# Reading a minibinder's interface with a bacterial RNA methyltransferase

Our starting design was a helical minibinder of 76 residues, set against bacterial ribosomal RNA large subunit methyltransferase H. Every structure and outcome you will meet here was computed, and none was measured in an experiment.

The target sequence: MKIKIIALGKIKEKFLKEGIDEFMKRLTSYASLEIIELPAIEIKDENLTAKTLDLEGEKILSHIKPQSFVITMEIKGKMFSSEEFAEKIEELTNDGVSEIIFVIGSSCGISPIVSNRANLKMSMSKMTFLHQFARLILVEQIYRAFKIIKNETYHK

The starting binder sequence: NEAEELAKEIKDFLKDVKKNNRSDMSDDDRDRFFAMFNALMELYREVEDEGDEDEEERLEKMAEKILKMWFKVLSQ

Predicted structure:
């Protein structure tokens, strides 16, 4: 199983980067995981927001193969328990999906063309998290899912 | 100050989770940790925006220690 995370913007905080790297190390036993960090386009003019989202969306889509299963992280998406999320990943594996792509938007959200491409729209919480912290949360959630799938001690 | 109080609450929470001989965190425990840590990060961003390099470094060390404590809870 290949898993990609497409995220917009740099992580400046060393402690966040180290936290993500720790889960990436732990995940090497379960999946091929890659984080694709794309530059976020700074919006200085509100009239350009829709055009900027379209440009970001085209860049995101250029990293997505037609056969990939795309999950966008959206506030309006479906909330999953850790057990439900693990079941979904296992279901996709059993259905022959070879690549799952998670997309984390910027503070401006996710482009409509990316949201429309999504096979599944998922929410981490009703709360808005800082998007850099959301990246760490997602890698932990993926790790927790594999621990559940393998019936290993980590989740209650 | 506010960041120190929050960091202490997070550390105390993680110690309680570990003390109960848990092999991992429940979804509720994890959600509490994430909410508290996100609040700490918002305070860090305020300090970063103000340009107080000494306080910024201090908060970075606090956050790093908390994440290491979290990983110890998760690795049991």
């Amino acid at each position: 199983m290949k898993i990609k995370i497409i995220a917009l913007g740099k992580i400046k905080e060393k402690f966040l980067k180290e936290g993500i790297d720790e889960f990436m190390k732990r995940l090497t036993s379960y999946a091929s995981l890659e984080i694709i960090e794309l530059p976020a386009i700074e919006i200085k003019d509100e009239n350009l927001t829709a055009k900027t989202l379209d440009l970001e969306g085209e860049k995101i889509l250029s990293h997505i193969k037609p056969q990939s299963f795309v999950i966008t992280m959206e506030i309006k998406g479906k909330m999953f328990s850790s057990e439900e999320f693990a079941e979904k990943i296992e279901e996709l594996t059993n259905d022959g999906v070879s690549e799952i792509i998670f997309v984390i938007g910027s503070s401006c959200g996710i482009s409509p063309i990316v949201s429309n491409r999504a096979n599944l729209k998922m929410s981490m919480s009703k709360m808005t998290f800082l998007h850099q912290f959301a990246r760490l949360i997602l890698v932990e959630q993926i790790y927790r899912a594999f621990k559940i799938i393998k019936n290993e001690t980590y989740h209650k | 100050n506010e960041a120190e109080e929050l960091a202490k609450e997070i550390k105390d929470f993680l110690k309680d989770v570990k003390k109960n001989n848990r092999s991992d965190m429940s979804d509720d425990d994890r959600d509490r940790f994430f909410a508290m840590f996100n609040a700490l990060m918002e305070l860090y961003r305020e300090v970063e925006d103000e340009g107080d390099e000494d306080e910024e470094e201090r908060l970075e060390k606090m956050a790093e220690k908390i994440l290491k404590m979290w990983f110890k809870v998760l690795s049991q």

The binder presented its second and third helices to the target. From the second, Phe34, Phe37 and Met41 reached a hydrophobic surface that included the target's Phe15, Phe129, Leu130 and Phe133. From the third, Leu67 lay against the target's Phe15, while Trp70, Phe71 and Leu74 gathered around its Phe23. Polar and charged residues ran along the margins. A script chose the replacements, and each round was built on the running best and compared with it.

## The acidic rim and the aromatic surface

We began with Glu48Asp/Glu64Leu, under which the predicted interaction with the target was essentially unaffected. Both binder glutamates had sat near like charges, Glu48 by the target's Glu13 and Glu64 by its Glu18. Asp48 now formed a salt bridge with the target's Lys12, and Leu64 leaned on its Phe15 and Glu18. That sounds like sensible chemistry, yet it brought no net gain, and the starting design stayed in place.

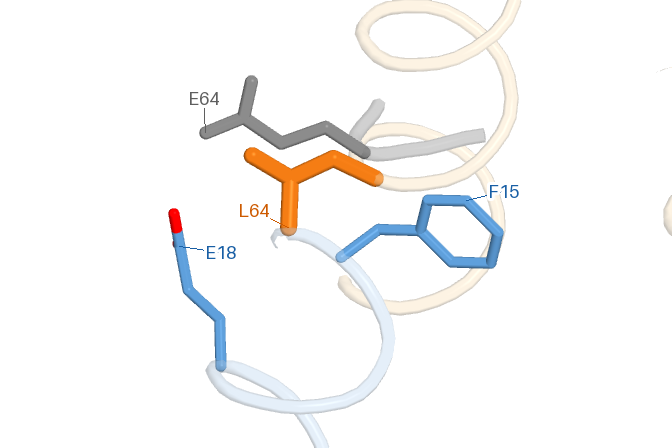
Glu64Leu beside the target's Phe15 and Glu18, with the old side chain in gray, the new one in orange and target residues in blue, as in all the close-ups. Each close-up shows one of several predicted models, with close polar atoms joined by dashes; only those that persist from model to model count as bonds in the text.

Next, Phe34Arg made predicted binding far weaker. The binder's phenylalanine had nestled among the target's Phe129, Phe133, Ile137 and Glu140, whereas the variant could not be placed with confidence. Burying a charge means stripping away its water, and this largely nonpolar site probably could not repay the cost.

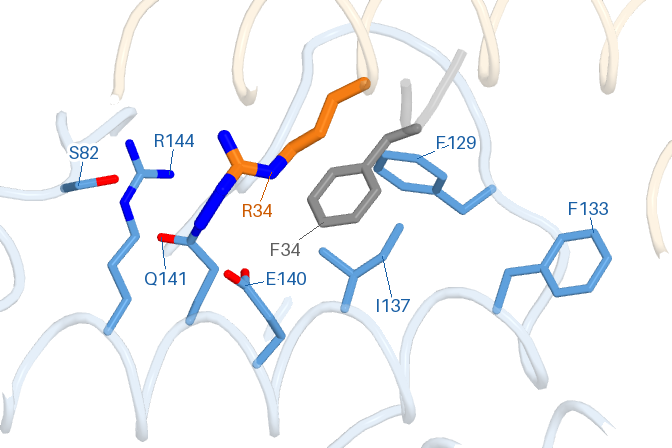
Phe34Arg among target residues including Phe129, Phe133, Ile137 and Glu140.

The Leu74Gly variant showed much the same modelled binding. Leucine had touched the target's Phe23 and Tyr154. With glycine the pose shifted, and position 74 made backbone hydrogen bonds to the target's Arg144 and Lys156, while the binder's Asp24 left the target's Tyr154 and His155 for its Ser82. The new arrangement may have offset the lost packing, but it was not carried forward.

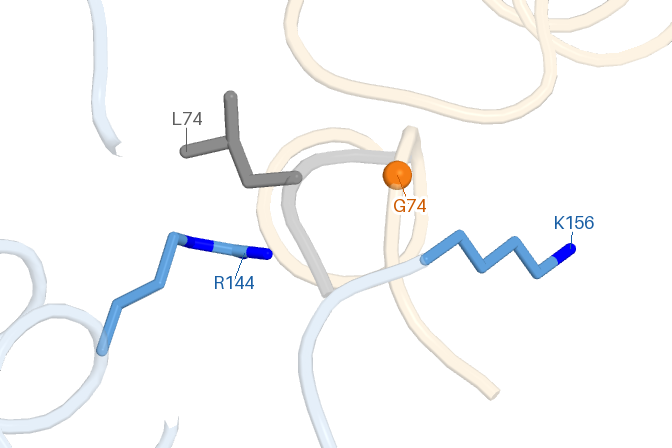
Leu74Gly with the target's Arg144 and Lys156, the old binder laid onto the new pose.

Under Phe34Arg/Leu74Lys, the interaction was predicted to be disfavored. Two hydrophobic binder side chains, one facing the target's Phe133 and the other its Phe23, had become charged, and no reliable pose emerged. Arg34 was the natural suspect, given its showing alone, but this round could not isolate the lysine's effect.

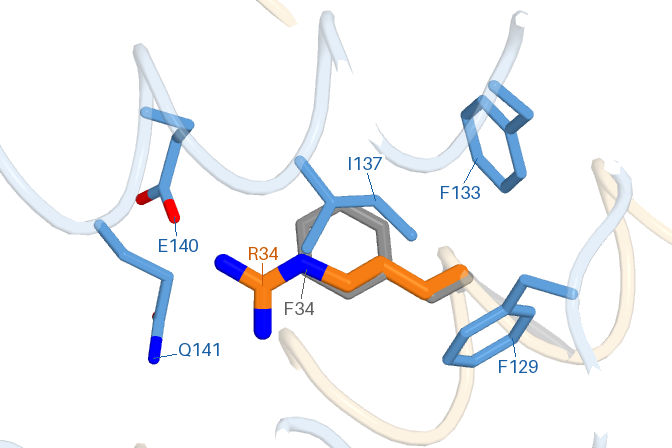
Phe34Arg near the target's Phe129, Phe133, Ile137, Glu140 and Gln141, the variant laid onto the earlier design's pose.

## Around the target's loop from Met127 to Leu130

Arg45Asn made computed binding weaker. The binder's arginine had rested against the target's Leu130, and with asparagine the placement of the binder became uncertain. Remember that arginine has a long hydrocarbon stem beneath its charge. A short amide may simply have lacked the reach to cover that leucine.

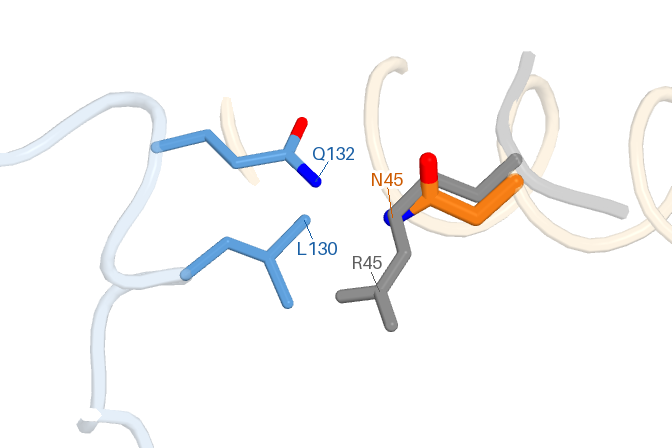
Arg45Asn near the target's Leu130 and Gln132.

The Asn38Gln/Glu48Lys variant showed improved predicted binding and became the running best. The binder's Asn38 had touched the target's Phe129 and Phe133 and hydrogen-bonded to the backbone of Leu130. Glutamine, one carbon longer, kept all that, added a bond to the backbone of Thr128 and settled against Leu130, which the binder's Glu42 no longer touched.

Meanwhile, Lys48 only grazed the target's Lys12 and Glu13, but it removed an acid from beside that glutamate. Either replacement could have helped, and since they arrived together we cannot divide the credit.

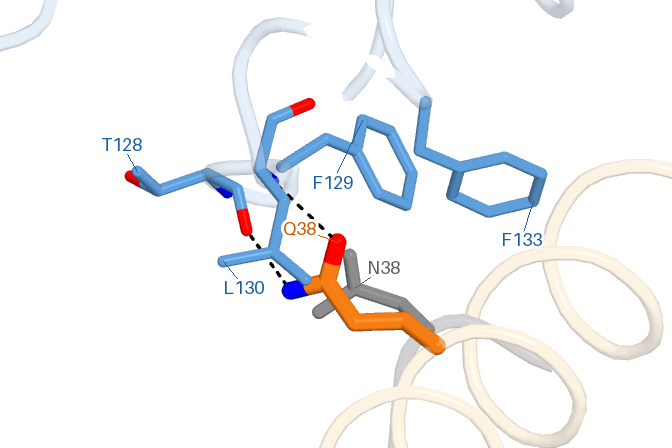
Asn38Gln with the target's Thr128, Phe129, Leu130 and Phe133.

Under Ala35Tyr, the modelled interaction was about the same. The binder's alanine had met the target's Met127, whereas the tyrosine lay against Phe129, and elsewhere the binder's Trp70 lost touch with the target's Leu136. The ring seemed to trade one contact for another, so alanine stayed.

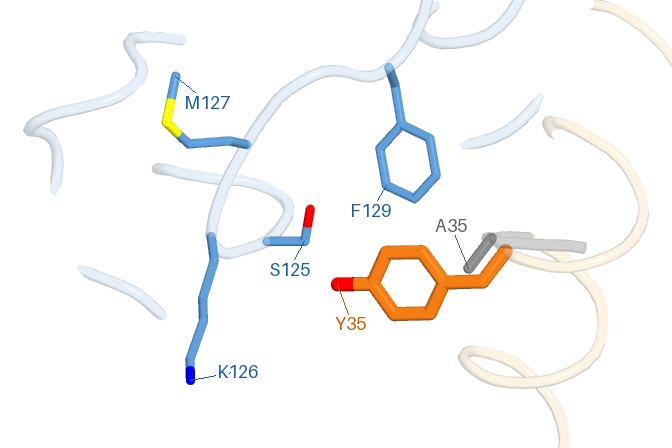
Ala35Tyr beside the target's Ser125, Lys126, Met127 and Phe129.

## The center and the margins of the binding face

Val73Tyr made predicted binding no different. Neither side chain at this position on the binder's third helix held a steady contact with the target, so the extra aromatic surface apparently went unused. We kept valine.

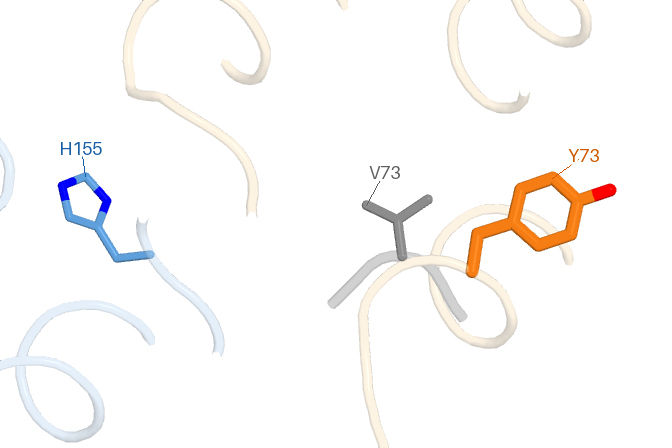
Val73Tyr with the target's His155.

The Phe37Arg variant showed greatly reduced binding in the prediction. The binder's Phe37 had spanned the target's Phe15 and Phe133, and without it the model found no convincing way to seat the binder. As at position 34, the likely trouble was a charge placed where an aromatic ring had fitted among other rings.

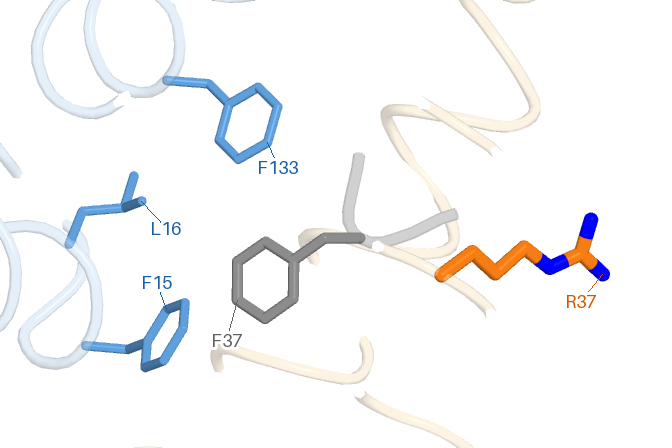
Phe37Arg with the target's Phe15, Leu16 and Phe133.

Under Ala35Val/Gln76Val, the computed interaction was largely unaffected. Val35 only brushed the target's Met127, where alanine had made firmer contact, and the binder's terminal residue skimmed the target's Thr153 both before and after. Neither valine found much to hold, and neither was retained.

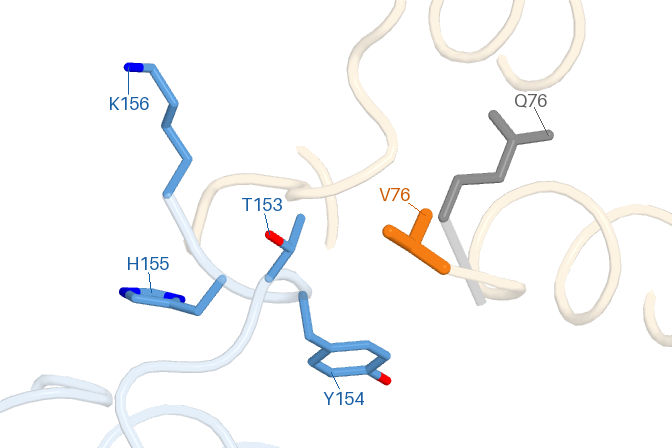
Gln76Val near the target's Thr153, Tyr154, His155 and Lys156.

Lys18Asp made no real difference to predicted binding. This reversed a charge on the binder's first helix, where neither residue engaged the target steadily. Farther off, the binder's Tyr44 gained a hydrogen bond to the target's Glu13, while its Glu60 came near that same acid. The running best stood.

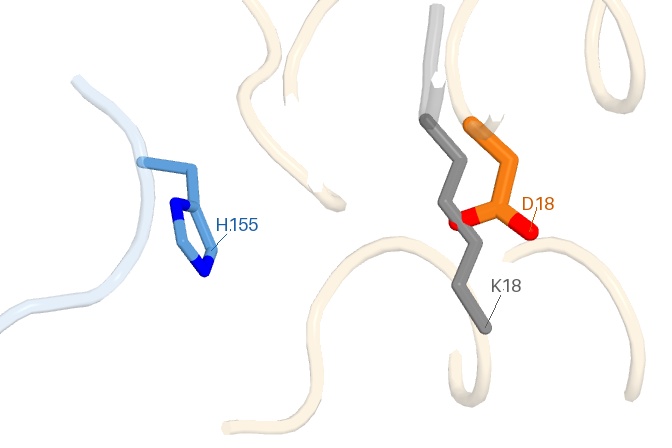
Lys18Asp with the target's His155.

## Along the binder's second helix

The Arg45Tyr variant showed improved modelled binding and took over as the running best. Like arginine, the tyrosine covered the target's Leu130, but it also lay against Glu13 and hydrogen-bonded to Glu13 and Gln132. Elsewhere, the binder's Tyr44 bonded to the target's Glu13, its Glu60 met Phe15, and its Leu67 reached Leu136.

Now compare the residues we had seen at position 45. Asparagine was polar but short, arginine had length, and tyrosine offered a broad nonpolar face tipped with a hydroxyl. That combination plausibly suited a spot where a target leucine bordered polar side chains.

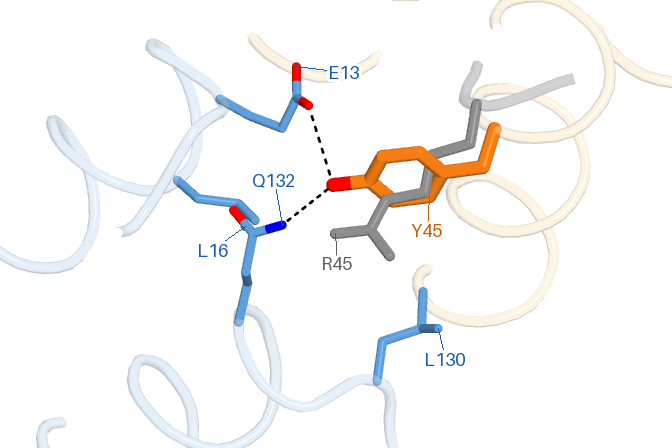
Arg45Tyr with the target's Glu13, Leu16, Leu130 and Gln132.

Under Asp31Met, the interaction was predicted to be favored, and this replacement was carried forward too. The binder's aspartate had made no lasting contact, and methionine only grazed the target's Met124, so the contacts hardly explain the gain. Removing a charge beside a hydrophobic patch is one possible reason.

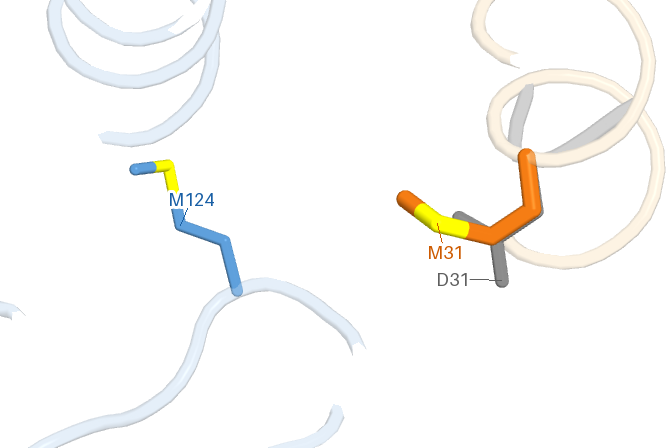
Asp31Met beside the target's Met124.

Phe34Arg, tried on this newer background, made predicted binding far weaker. This time we had a pose to inspect. Arginine kept the ring's contacts with the target's Phe129, Phe133 and Ile137, and added a salt bridge to Glu140 and a hydrogen bond to Gln141. However, the binder's Met25, Tyr44 and Tyr45 lost hydrogen bonds to the target's Arg144, Glu13 and Gln132, respectively. The new polar bonds apparently could not make up for the missing ring and those losses, so phenylalanine stayed.

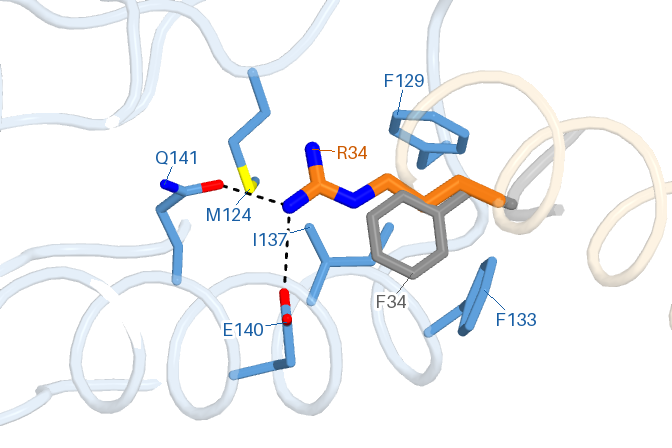
Phe34Arg with target residues including Phe129, Phe133, Ile137, Glu140 and Gln141.

## The target's Phe15, Glu18 and Phe133

The Glu60Asp/Glu64Arg variant showed improved computed binding and became the running best. The binder's Glu60 had leaned on the target's Phe15, and the shorter aspartate instead hydrogen-bonded to that residue's backbone. At position 64, an acid facing the target's Glu18 gave way to an arginine that formed a salt bridge with it and lay along both Glu18 and Phe15.

The gain came even though the binder's Tyr44 and Lys48 lost polar links to the target's Glu13, and its Arg30 lost one to Ser82. Turning repulsion into attraction is an appealing explanation, especially as the earlier pair containing Leu64 had gained nothing. Still, neither position was ever changed alone.

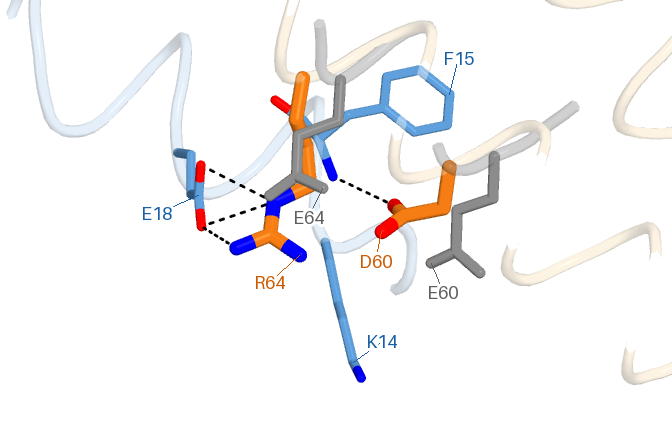
Glu60Asp/Glu64Arg with the target's Lys14, Phe15 and Glu18.

Under Phe34Arg, now combined with those replacements, the predicted interaction was disfavored. Arginine again occupied the ring's place by the target's Phe129, Phe133 and Ile137 and bonded to Glu140 and Gln141. The binder's Tyr44 and Lys48 recovered their links to the target's Glu13, but its Met25, Ala35 and Asp60 lost their holds on Arg144, Met127 and the Phe15 backbone. The variant was dropped, and the site's apparent preference for the ring had held on each background tested.

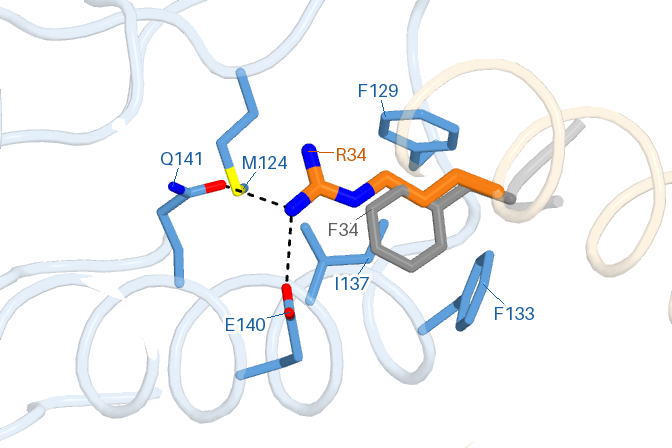
Phe34Arg surrounded by the target's Met124, Phe129, Phe133, Ile137, Glu140 and Gln141.

## The flanks of the two contact helices

Ala35Met made modelled binding no different. Methionine met the target's Met127, just as alanine had, and the binder's nearby Met31 picked up contacts with the target's Ser125 and Phe129. As with tyrosine and valine, more bulk at position 35 brought no clear benefit, and alanine remained.

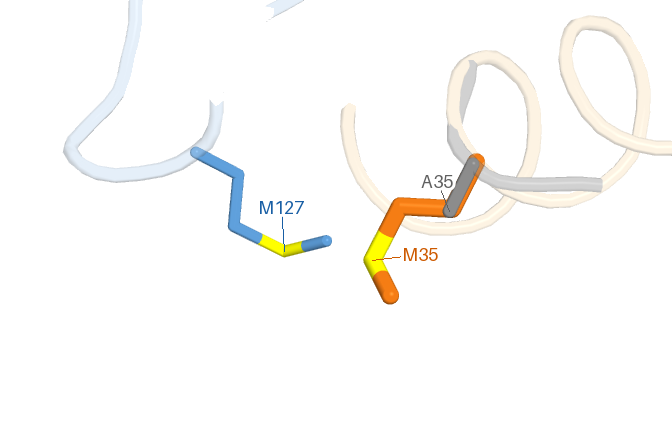
Ala35Met beside the target's Met127.

The Lys68Arg variant showed essentially unchanged predicted binding. The binder's lysine had scarcely reached the target's Glu18, whereas arginine formed a salt bridge with it. Because the binder's Arg64 already paired with that glutamate, another partner may have had little to add. We kept lysine.

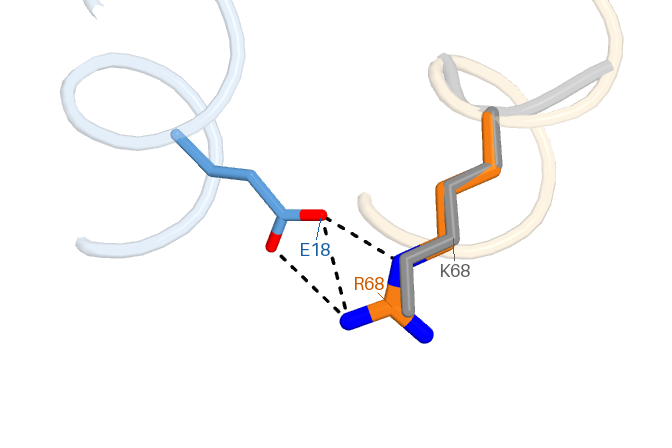
Lys68Arg beside the target's Glu18.

Under Ser75Asp, the computed interaction was about the same. The binder's serine had hydrogen-bonded to the target's Arg26, and aspartate turned that into a salt bridge. The binder's Phe71 exchanged its backbone bond to Arg26 for packing, and its Arg30 regained the target's Ser82. These looked like roughly even trades, and serine stayed.

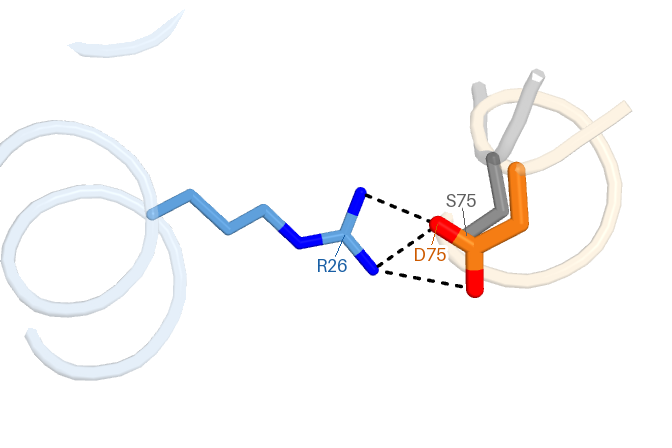
Ser75Asp beside the target's Arg26.

## What this target wants from a binder

The best design overall carried Asp31Met/Asn38Gln/Arg45Tyr/Glu48Lys/Glu60Asp/Glu64Arg. Its predicted binding was far better than that of the starting design, and its interface was modelled with confidence.

The final binder sequence: NEAEELAKEIKDFLKDVKKNNRSDMSDDDRMRFFAMFQALMELYYEVKDEGDEDEEERLDKMARKILKMWFKVLSQ

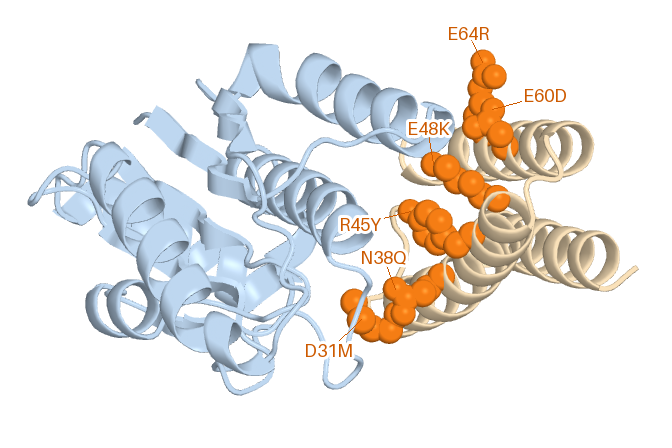
The whole final complex, with the target in pale blue, the binder in pale orange and the side chains that differ from the start as orange spheres.

So what should you take away? The predictions favored a hydrophobic center, with binder phenylalanines at 34 and 37 against the target's Phe133 and the neighboring rings of Phe129 and Phe15. The binder's Met41, Leu67, Trp70 and Phe71 extended that surface toward the target's Leu130 and Phe23, although those positions were never varied.

Around the center, the predictions favored side chains that could pack and make polar bonds at once. The clearest case was the binder's Tyr45, which covered the target's Leu130 while bonding to Glu13 and Gln132. Gln38 along the target's loop backbone and Arg64 opposite its Glu18 fitted the same pattern, though each won only as part of a pair, with Lys48 and Asp60 respectively. Methionine was preferred to aspartate at binder position 31, and alanine sufficed at 35.

The predictions argued against arginine at binder positions 34 and 37, even when Arg34 found a salt bridge, and against a short amide at 45. They also gave little reward for extra bulk or extra salt bridges at the outer edges. What they favored was keeping the aromatic center intact and matching the length and polarity of the side chains immediately around it.